Binding an acidic helix and loop of a bacterial DUF2188 protein with an antibody Fv

The site on this bacterial DUF2188 domain-containing protein mixes acidic side chains with hydrophobic ones, across a helix and the loops and strands beside it. A binder has to cover the nonpolar surface without stripping water from carboxylates it cannot pair. Every structure here was modelled, so each effect on binding is a prediction and not a measurement.

Target sequence: MSLDKYHLSKKGENWQLKKEGNQRATETFEGTKSDAIKESSAHLKKGEGASLRIHKTDGKIQEERTYPRSKDPKSSKG

Starting Fv: VH: QVQLVESGPALVKPTQTLTLTCSFSGFSMSQPGAMLSWIRQPPGKALEWLALIDWNDDKYYSSSLKTRLTISKDTSKSQVVLTMTNMDPVDTATYYCARARKIIFSNSYILYLWGRGTLVTVSS VL: QPVLTQPPSASGTPGQRVTISCSGSSSNIGRNGVSWYQQVPGTAPKLLIYGDSLRHSGVPDRFSGSKSATSASLAISGLQSEDEADYYCAALDSTSPGELVFGGGTKLTVL

Predicted complex (target, then binder):
Amino acid sequence: MSLDKYHLSKKGENWQLKKEGNQRATETFEGTKSDAIKESSAHLKKGEGASLRIHKTDGKIQEERTYPRSKDPKSSKG
Amino acid sequence: QVQLVESGPALVKPTQTLTLTCSFSGFSMSQPGAMLSWIRQPPGKALEWLALIDWNDDKYYSSSLKTRLTISKDTSKSQVVLTMTNMDPVDTATYYCARARKIIFSNSYILYLWGRGTLVTVSS
Amino acid sequence: QPVLTQPPSASGTPGQRVTISCSGSSSNIGRNGVSWYQQVPGTAPKLLIYGDSLRHSGVPDRFSGSKSATSASLAISGLQSEDEADYYCAALDSTSPGELVFGGGTKLTVL
Repeated sequence: MSLDKYHLSKKGENWQLKKEGNQRATETFEGTKSDAIKESSAHLKKGEGASLRIHKTDGKIQEERTYPRSKDPKSSKG
Repeated sequence: QVQLVESGPALVKPTQTLTLTCSFSGFSMSQPGAMLSWIRQPPGKALEWLALIDWNDDKYYSSSLKTRLTISKDTSKSQVVLTMTNMDPVDTATYYCARARKIIFSNSYILYLWGRGTLVTVSS
Repeated sequence: QPVLTQPPSASGTPGQRVTISCSGSSSNIGRNGVSWYQQVPGTAPKLLIYGDSLRHSGVPDRFSGSKSATSASLAISGLQSEDEADYYCAALDSTSPGELVFGGGTKLTVL
């Protein structure tokens, strides 16, 4: 099973979530960076294994979080 | 600072058309992801969702009231307008506009900032 | 009739834990995240909980949410007098595009 990789970065007034390997954004988010991280973390913890690279407003990577594969029944929603 | 203010007639007669305006500041309805909603609450009763409009000008209406409702936006004036036809005394309620946003990884949205509401009384 | 069913009232004493239930169906709570709104009398509602269990910014951690199948629960631990309010659950209804449905509301009294 492959590890899905996501990037959270600033886009204009919003935050953008993009799955690595895709050219199109997965989501554009009208909320705070903290909200985007919290909501992404809650979802990704329940999935098949993923990493989230969080970017600073200047585009540089601030941190990366890794979520190992879950046995939670909600894993199919990932 | 983001603010939402509802305005419109406080008193309407049965059969008249209600027009309510939500004036807002601190964001633009042309920004991707921006959404505004209207909700009402009859005195002493539950909240009832009415309509939603997004930045892309997509419009959604309560299934039970959709033939009476029209929502529109004027981005240049920072306003969203709700029109409700054929008013009846049972439509007496406080009407709220609220700012909405989508939850990431979800089809759902939340109403995270509400105006203070405006009371509309429908009486002969 | 509200689409989501809540008890019309609940009560507790300061320091207690109270729970408020919200019952729906597969087209709303069973498929979509649940949010909870608090309305202090005379004021507009405000968001407490969303995505079943996430707290909105500024909400104390004594407020918590959970969901099982088509039912949801709001729990308030360490009950305080200022928690006296009406509480509404809400969820998207997948049978009607964009339509948010509310519960009938629960009036919480702090004794």

Numbering runs sequentially along each chain. Binder residues are marked heavy or light, and unmarked residues belong to the target.

In the starting model, CDR-H3 made most of the contacts. Heavy R99 formed a salt bridge with loop residue E30, while heavy R101 paired with D35 and E39 on the helix and lay against F29. Heavy I103 and heavy I104 both covered E39, the latter also touching F29 and A36 and hydrogen-bonding to E39 through its backbone. Heavy F105 sat among Y6, L17, S40, H43 and L44, with a backbone hydrogen bond to E27. In CDR-H1, the backbone of heavy P32 bonded to N14. Light Y50 hydrogen-bonded to E39, light L54 rested on K38, E39 and A42, and the backbone of light R55 bonded to K38. This design was the first running best.

With heavy P32D, predicted binding was about the same. The aspartate kept the proline's backbone hydrogen bond to N14 and added nothing. A main-chain contact can be indifferent to the side chain, which probably explains the tolerance. The running best stayed as it was.

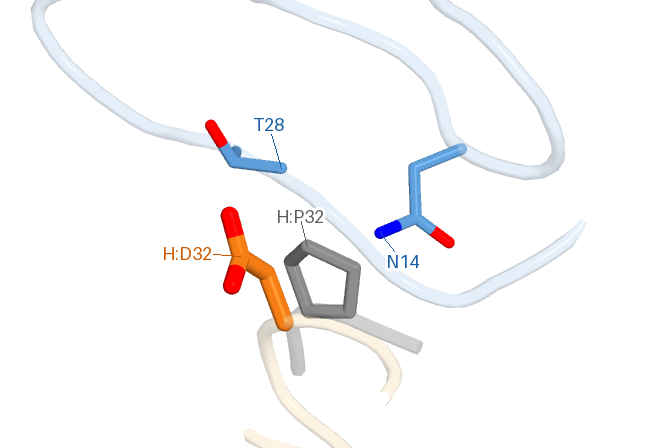
Heavy P32D is shown with the old side chain in gray, the new one in orange, and target residues N14 and T28 in blue. Dashes in these pictures mark polar contacts in a single prediction; the text goes by what most predictions agree on, which may be fewer bonds.

Heavy R101Q + heavy F105Y was predicted to bind far worse. The model could not place this variant reliably, so only the old contacts can be read. Glutamine lacks the charge that had paired with D35 and E39, and tyrosine brings a hydroxyl to a ring that had sat near L17 and L44. Either could have been costly, and the pair was dropped.

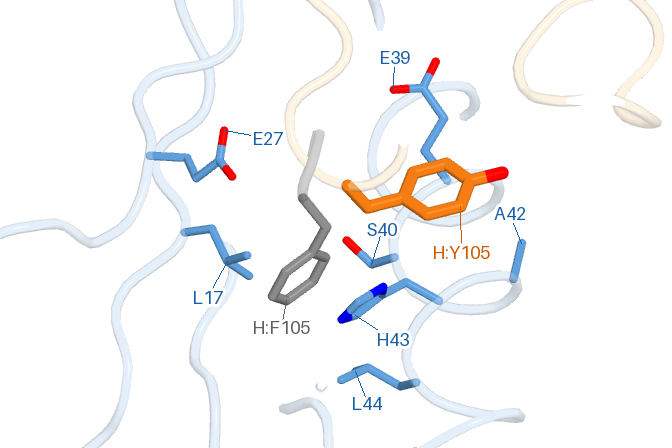
Heavy F105Y is shown near L17, S40, H43 and L44, with the variant laid onto the earlier design's pose.

Predicted binding was far weaker with heavy I103R. The isoleucine had lain against E39, and the variant had no dependable pose. An arginine beside a glutamate looks attractive, but E39 was already paired with heavy R101. I would infer that this position suits a nonpolar cover better than another positive charge.

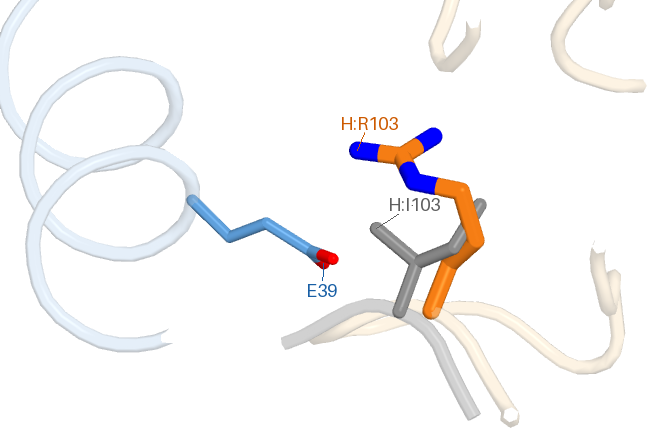
Heavy I103R is shown beside target E39.

Light Y50F, in the framework next to CDR-L2, was predicted to bind worse. The ring still lay on E39 and now touched D35, but the hydrogen bond to E39 went with the hydroxyl. The interface also shifted: light H56 and the backbone of light S57 bonded to D35, light L54 left K38, and heavy F105 exchanged Y6 and L44 for packing on E27. These gains apparently did not repay the losses.

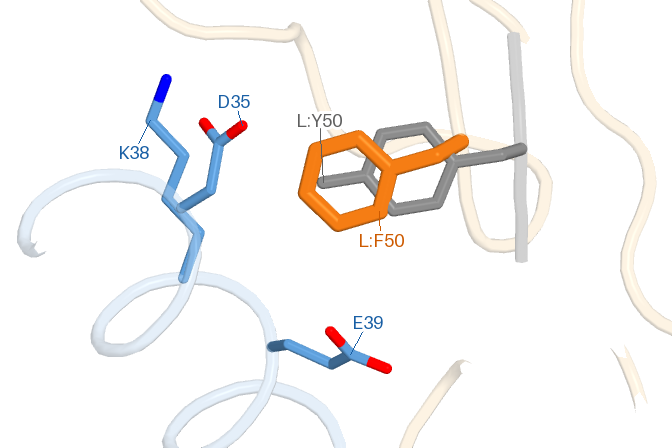
Light Y50F is shown with target D35, K38 and E39.

Light Y50N also gave weaker predicted binding, and its placement was too uncertain to interpret. Asparagine can donate a hydrogen bond, but it is much shorter and has no ring. Taken with the phenylalanine, this suggested that E39 was best served by a donor held at tyrosine's reach. Light Y50 stayed.

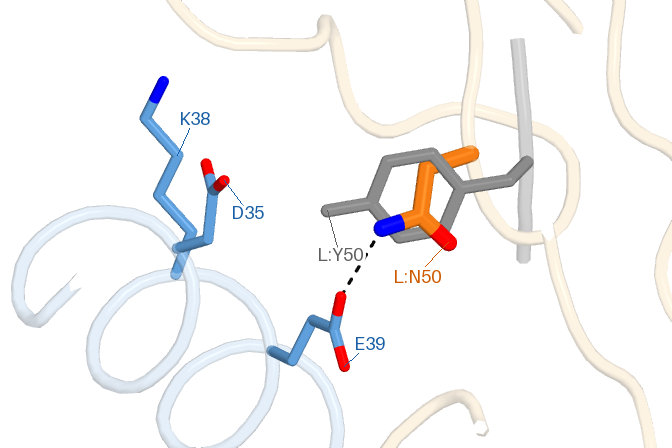
Light Y50N is shown with target D35, K38 and E39.

The variant heavy R99F + heavy R101L was predicted to bind far worse. No trustworthy pose emerged. The arginines had paired with E30, D35 and E39, and hydrophobic replacements offer those carboxylates nothing in exchange for water. That is the likely cost, though it cannot be divided between the changes.

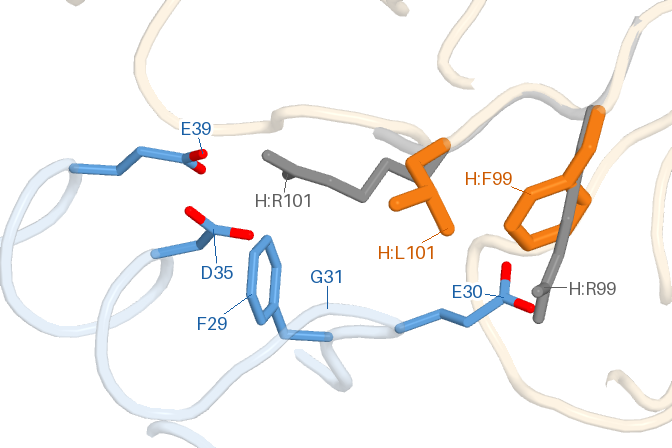
Heavy R99F + heavy R101L is shown near F29, E30, D35 and E39, with the variant laid onto the earlier design's pose.

For heavy F105Y + light R55F, predicted binding was weaker. Again the pose was uncertain. Light R55 had bonded to K38 only through its backbone, although replacing it removed positive charge near an acidic surface. The tyrosine again added polarity to a partly hydrophobic contact. Neither change was tested alone, and the starting design remained the running best.

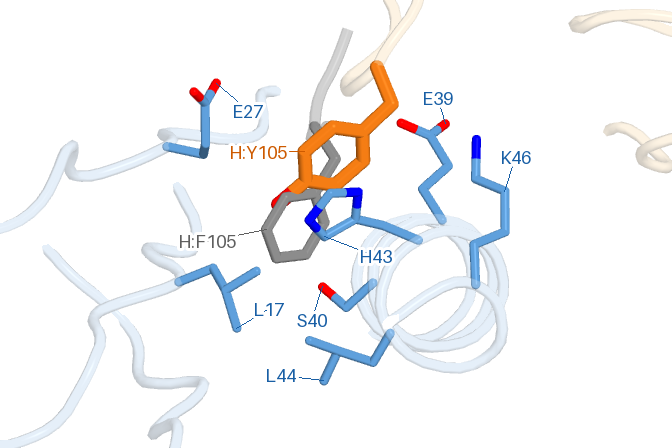
Heavy F105Y is shown among target L17, E27, S40, H43 and L44.

Heavy A34V, in CDR-H1, was predicted to bind better. Alanine and valine alike only grazed E30, so direct contact does not explain the gain. Nearby, however, heavy Q31 acquired a hydrogen bond to N14, and the branched side chain may have settled the loop against the target. This variant became the running best.

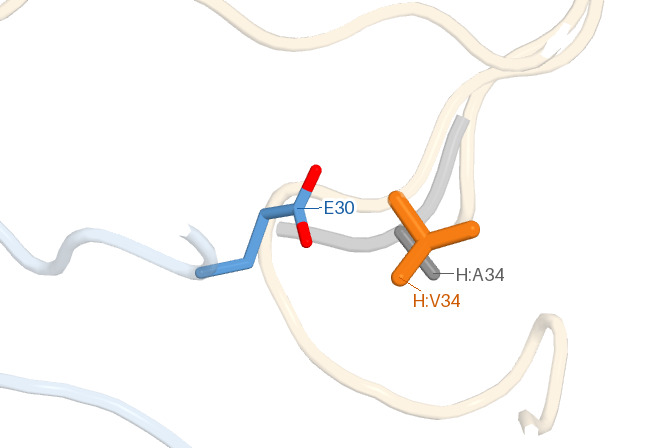
Heavy A34V is shown near target E30.

On that background, heavy R101N made predicted binding far weaker. The arginine had stretched along F29, E30 and D35 and formed salt bridges with D35 and E39, whereas the asparagine variant could not be positioned with confidence. This change isolated the position. Glutamine, leucine and asparagine had all appeared in much poorer variants, consistent with a need for a long, positively charged side chain.

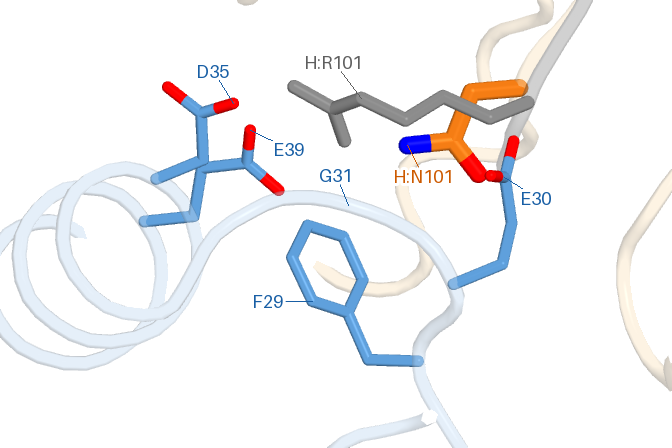
Heavy R101N is shown near F29, E30, D35 and E39, with the variant laid onto the earlier design's pose.

Heavy I104L left predicted binding essentially unchanged. Leucine kept the packing on F29 and A36 and the backbone bond to E39, and it also reached L17 and E27, while heavy R101 picked up G31. The extra contacts brought no clear benefit, so this patch seemed to accept either aliphatic shape. The isoleucine was retained.

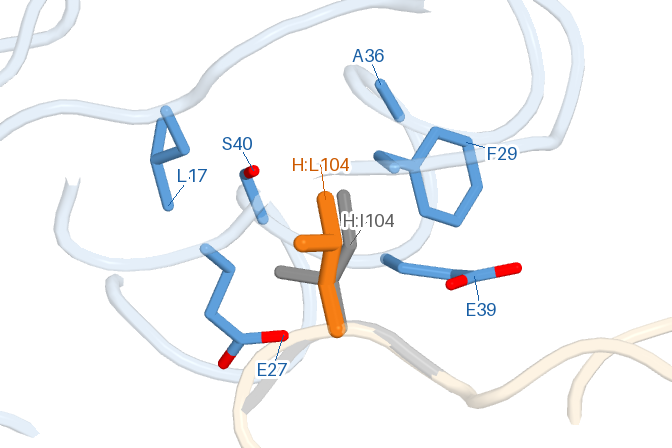
Heavy I104L is shown among target L17, E27, F29, A36 and E39.

Predicted binding was stronger with heavy Q31R. The glutamine had lain against E13 and hydrogen-bonded to N14. Arginine preserved both interactions and added a salt bridge with E13 and hydrogen bonds to the backbones of E13 and E30. Its length and guanidinium group probably suited a spot where a carboxylate and main-chain carbonyls lay close together. The change joined heavy A34V in the running best.

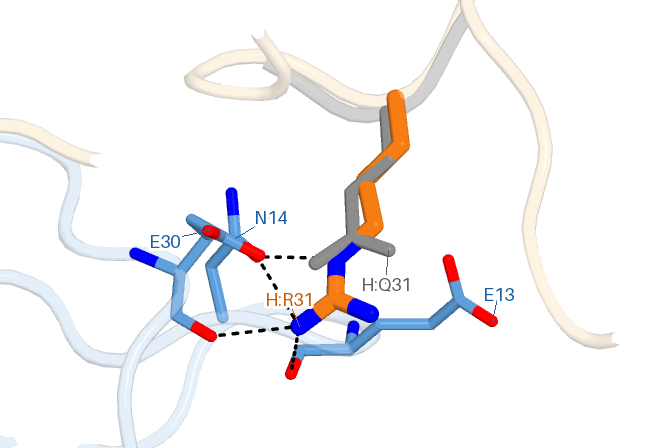
Heavy Q31R is shown with target E13, N14 and E30.

Heavy P32E was predicted to bind about as well as the running best. The backbone bond to N14 persisted, and the glutamate now touched T28. As with aspartate, an acid was tolerated here, presumably because the useful contact came from the main chain. Proline stayed.

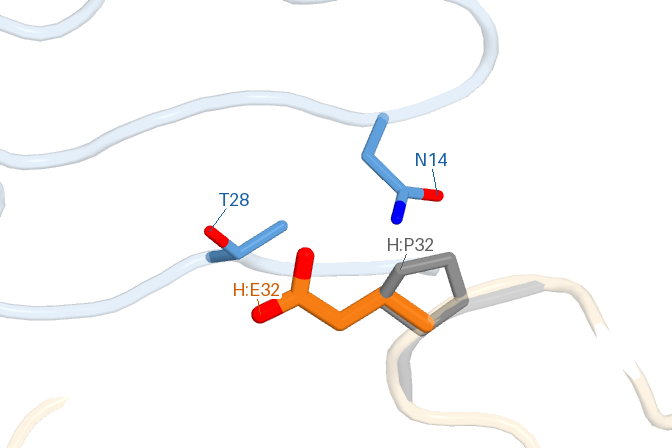
Heavy P32E is shown with target N14 and T28.

Light Y50W + light R55E was predicted to bind far worse. Tryptophan spread over D35, K38 and E39 but lost the hydrogen bond to E39, while the glutamate kept the backbone bond to K38. CDR-H3 was disturbed too: heavy R101 left F29, heavy F105 left Y6 and S40, and both heavy I104 and heavy F105 came against E27. The missing hydroxyl, the larger ring and a charge reversal near the helix acids could each have contributed. Neither change was kept.

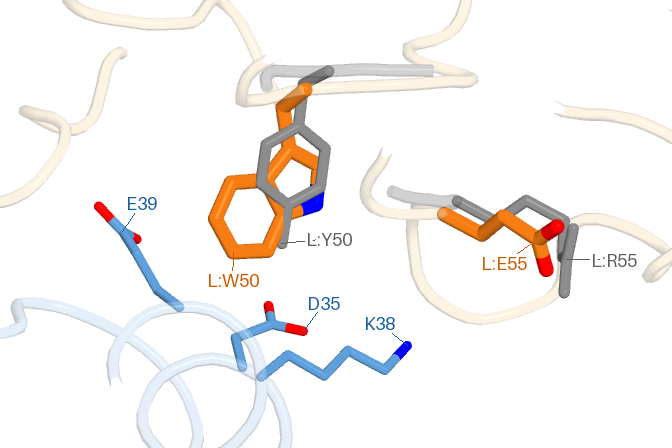
Light Y50W + light R55E is shown with target D35, K38 and E39.

With heavy I103F + heavy F105G, predicted binding was stronger. The new phenylalanine covered E39 as the isoleucine had. Glycine gave up the old ring's packing and the backbone bond to E27, and only brushed H43. Meanwhile heavy K102 formed a salt bridge with E27 and settled on F29, as heavy R101 moved off F29 and onto G31. Removing the ring or freeing the backbone may have let the loop reseat, but neither change can take the credit alone. The many contacts of heavy F105 were evidently dispensable in this setting, and both changes entered the running best.

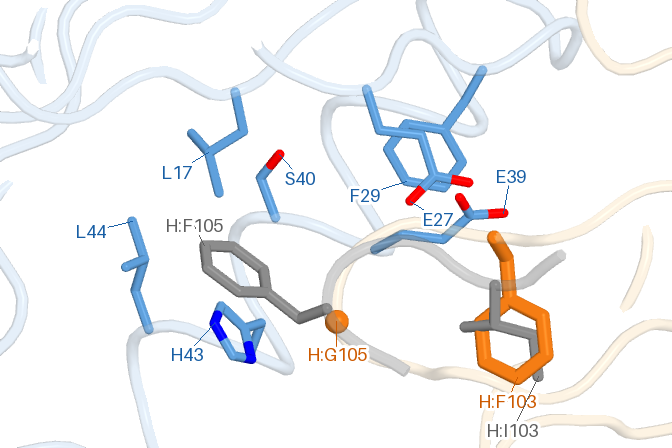
Heavy I103F + heavy F105G is shown with target L17, E27, F29, E39 and H43.

Light L54F gave far weaker predicted binding. Phenylalanine touched K38, E39 and A42 just as leucine had, so the contacts do not account for the drop. A larger, rigid ring may simply have fitted this face of the helix poorly. The leucine was kept.

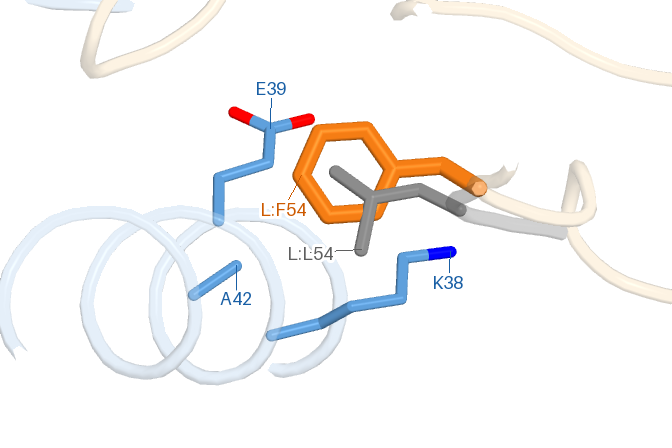
Light L54F is shown against target K38, E39 and A42.

The overall best design carried heavy Q31R + heavy A34V + heavy I103F + heavy F105G, with the light chain unchanged. It was predicted to bind far better than the start, and its interface was modelled with confidence.

Final Fv: VH: QVQLVESGPALVKPTQTLTLTCSFSGFSMSRPGVMLSWIRQPPGKALEWLALIDWNDDKYYSSSLKTRLTISKDTSKSQVVLTMTNMDPVDTATYYCARARKFIGSNSYILYLWGRGTLVTVSS VL: QPVLTQPPSASGTPGQRVTISCSGSSSNIGRNGVSWYQQVPGTAPKLLIYGDSLRHSGVPDRFSGSKSATSASLAISGLQSEDEADYYCAALDSTSPGELVFGGGTKLTVL

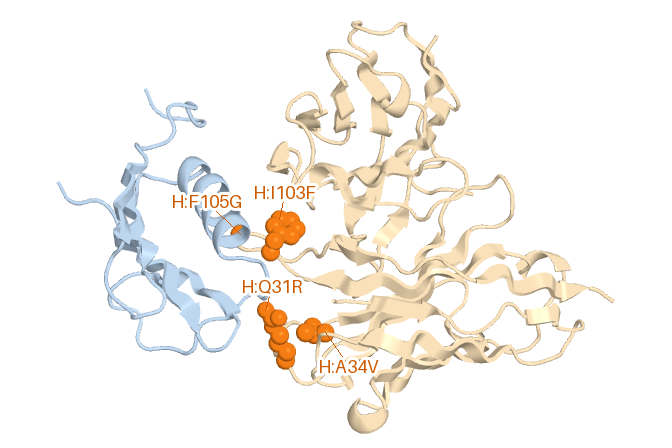
The final complex is shown with the target in pale blue, the binder in pale orange, and side chains that differ from the start as orange spheres.

Against this target, the predictions favor long basic side chains placed to meet particular acids: heavy R31 at E13, heavy R101 at D35 and E39, heavy K102 at E27, and heavy R99 at E30, where heavy Y112 also hydrogen-bonded in the final model. The evidence is most direct for heavy R31 and heavy R101. Around E39 they favor the hydroxyl-bearing ring of light Y50, a nonpolar residue at heavy 103 and leucine at light 54. Heavy 104 suits isoleucine or leucine over F29 and A36, heavy 34 prefers valine to alanine, and heavy 105 can be glycine when heavy 103 is phenylalanine. Heavy 32 works through its backbone and tolerates acids. The predictions argue against neutralizing heavy R101, putting arginine at heavy 103, replacing light Y50 or placing a bulky ring at light 54.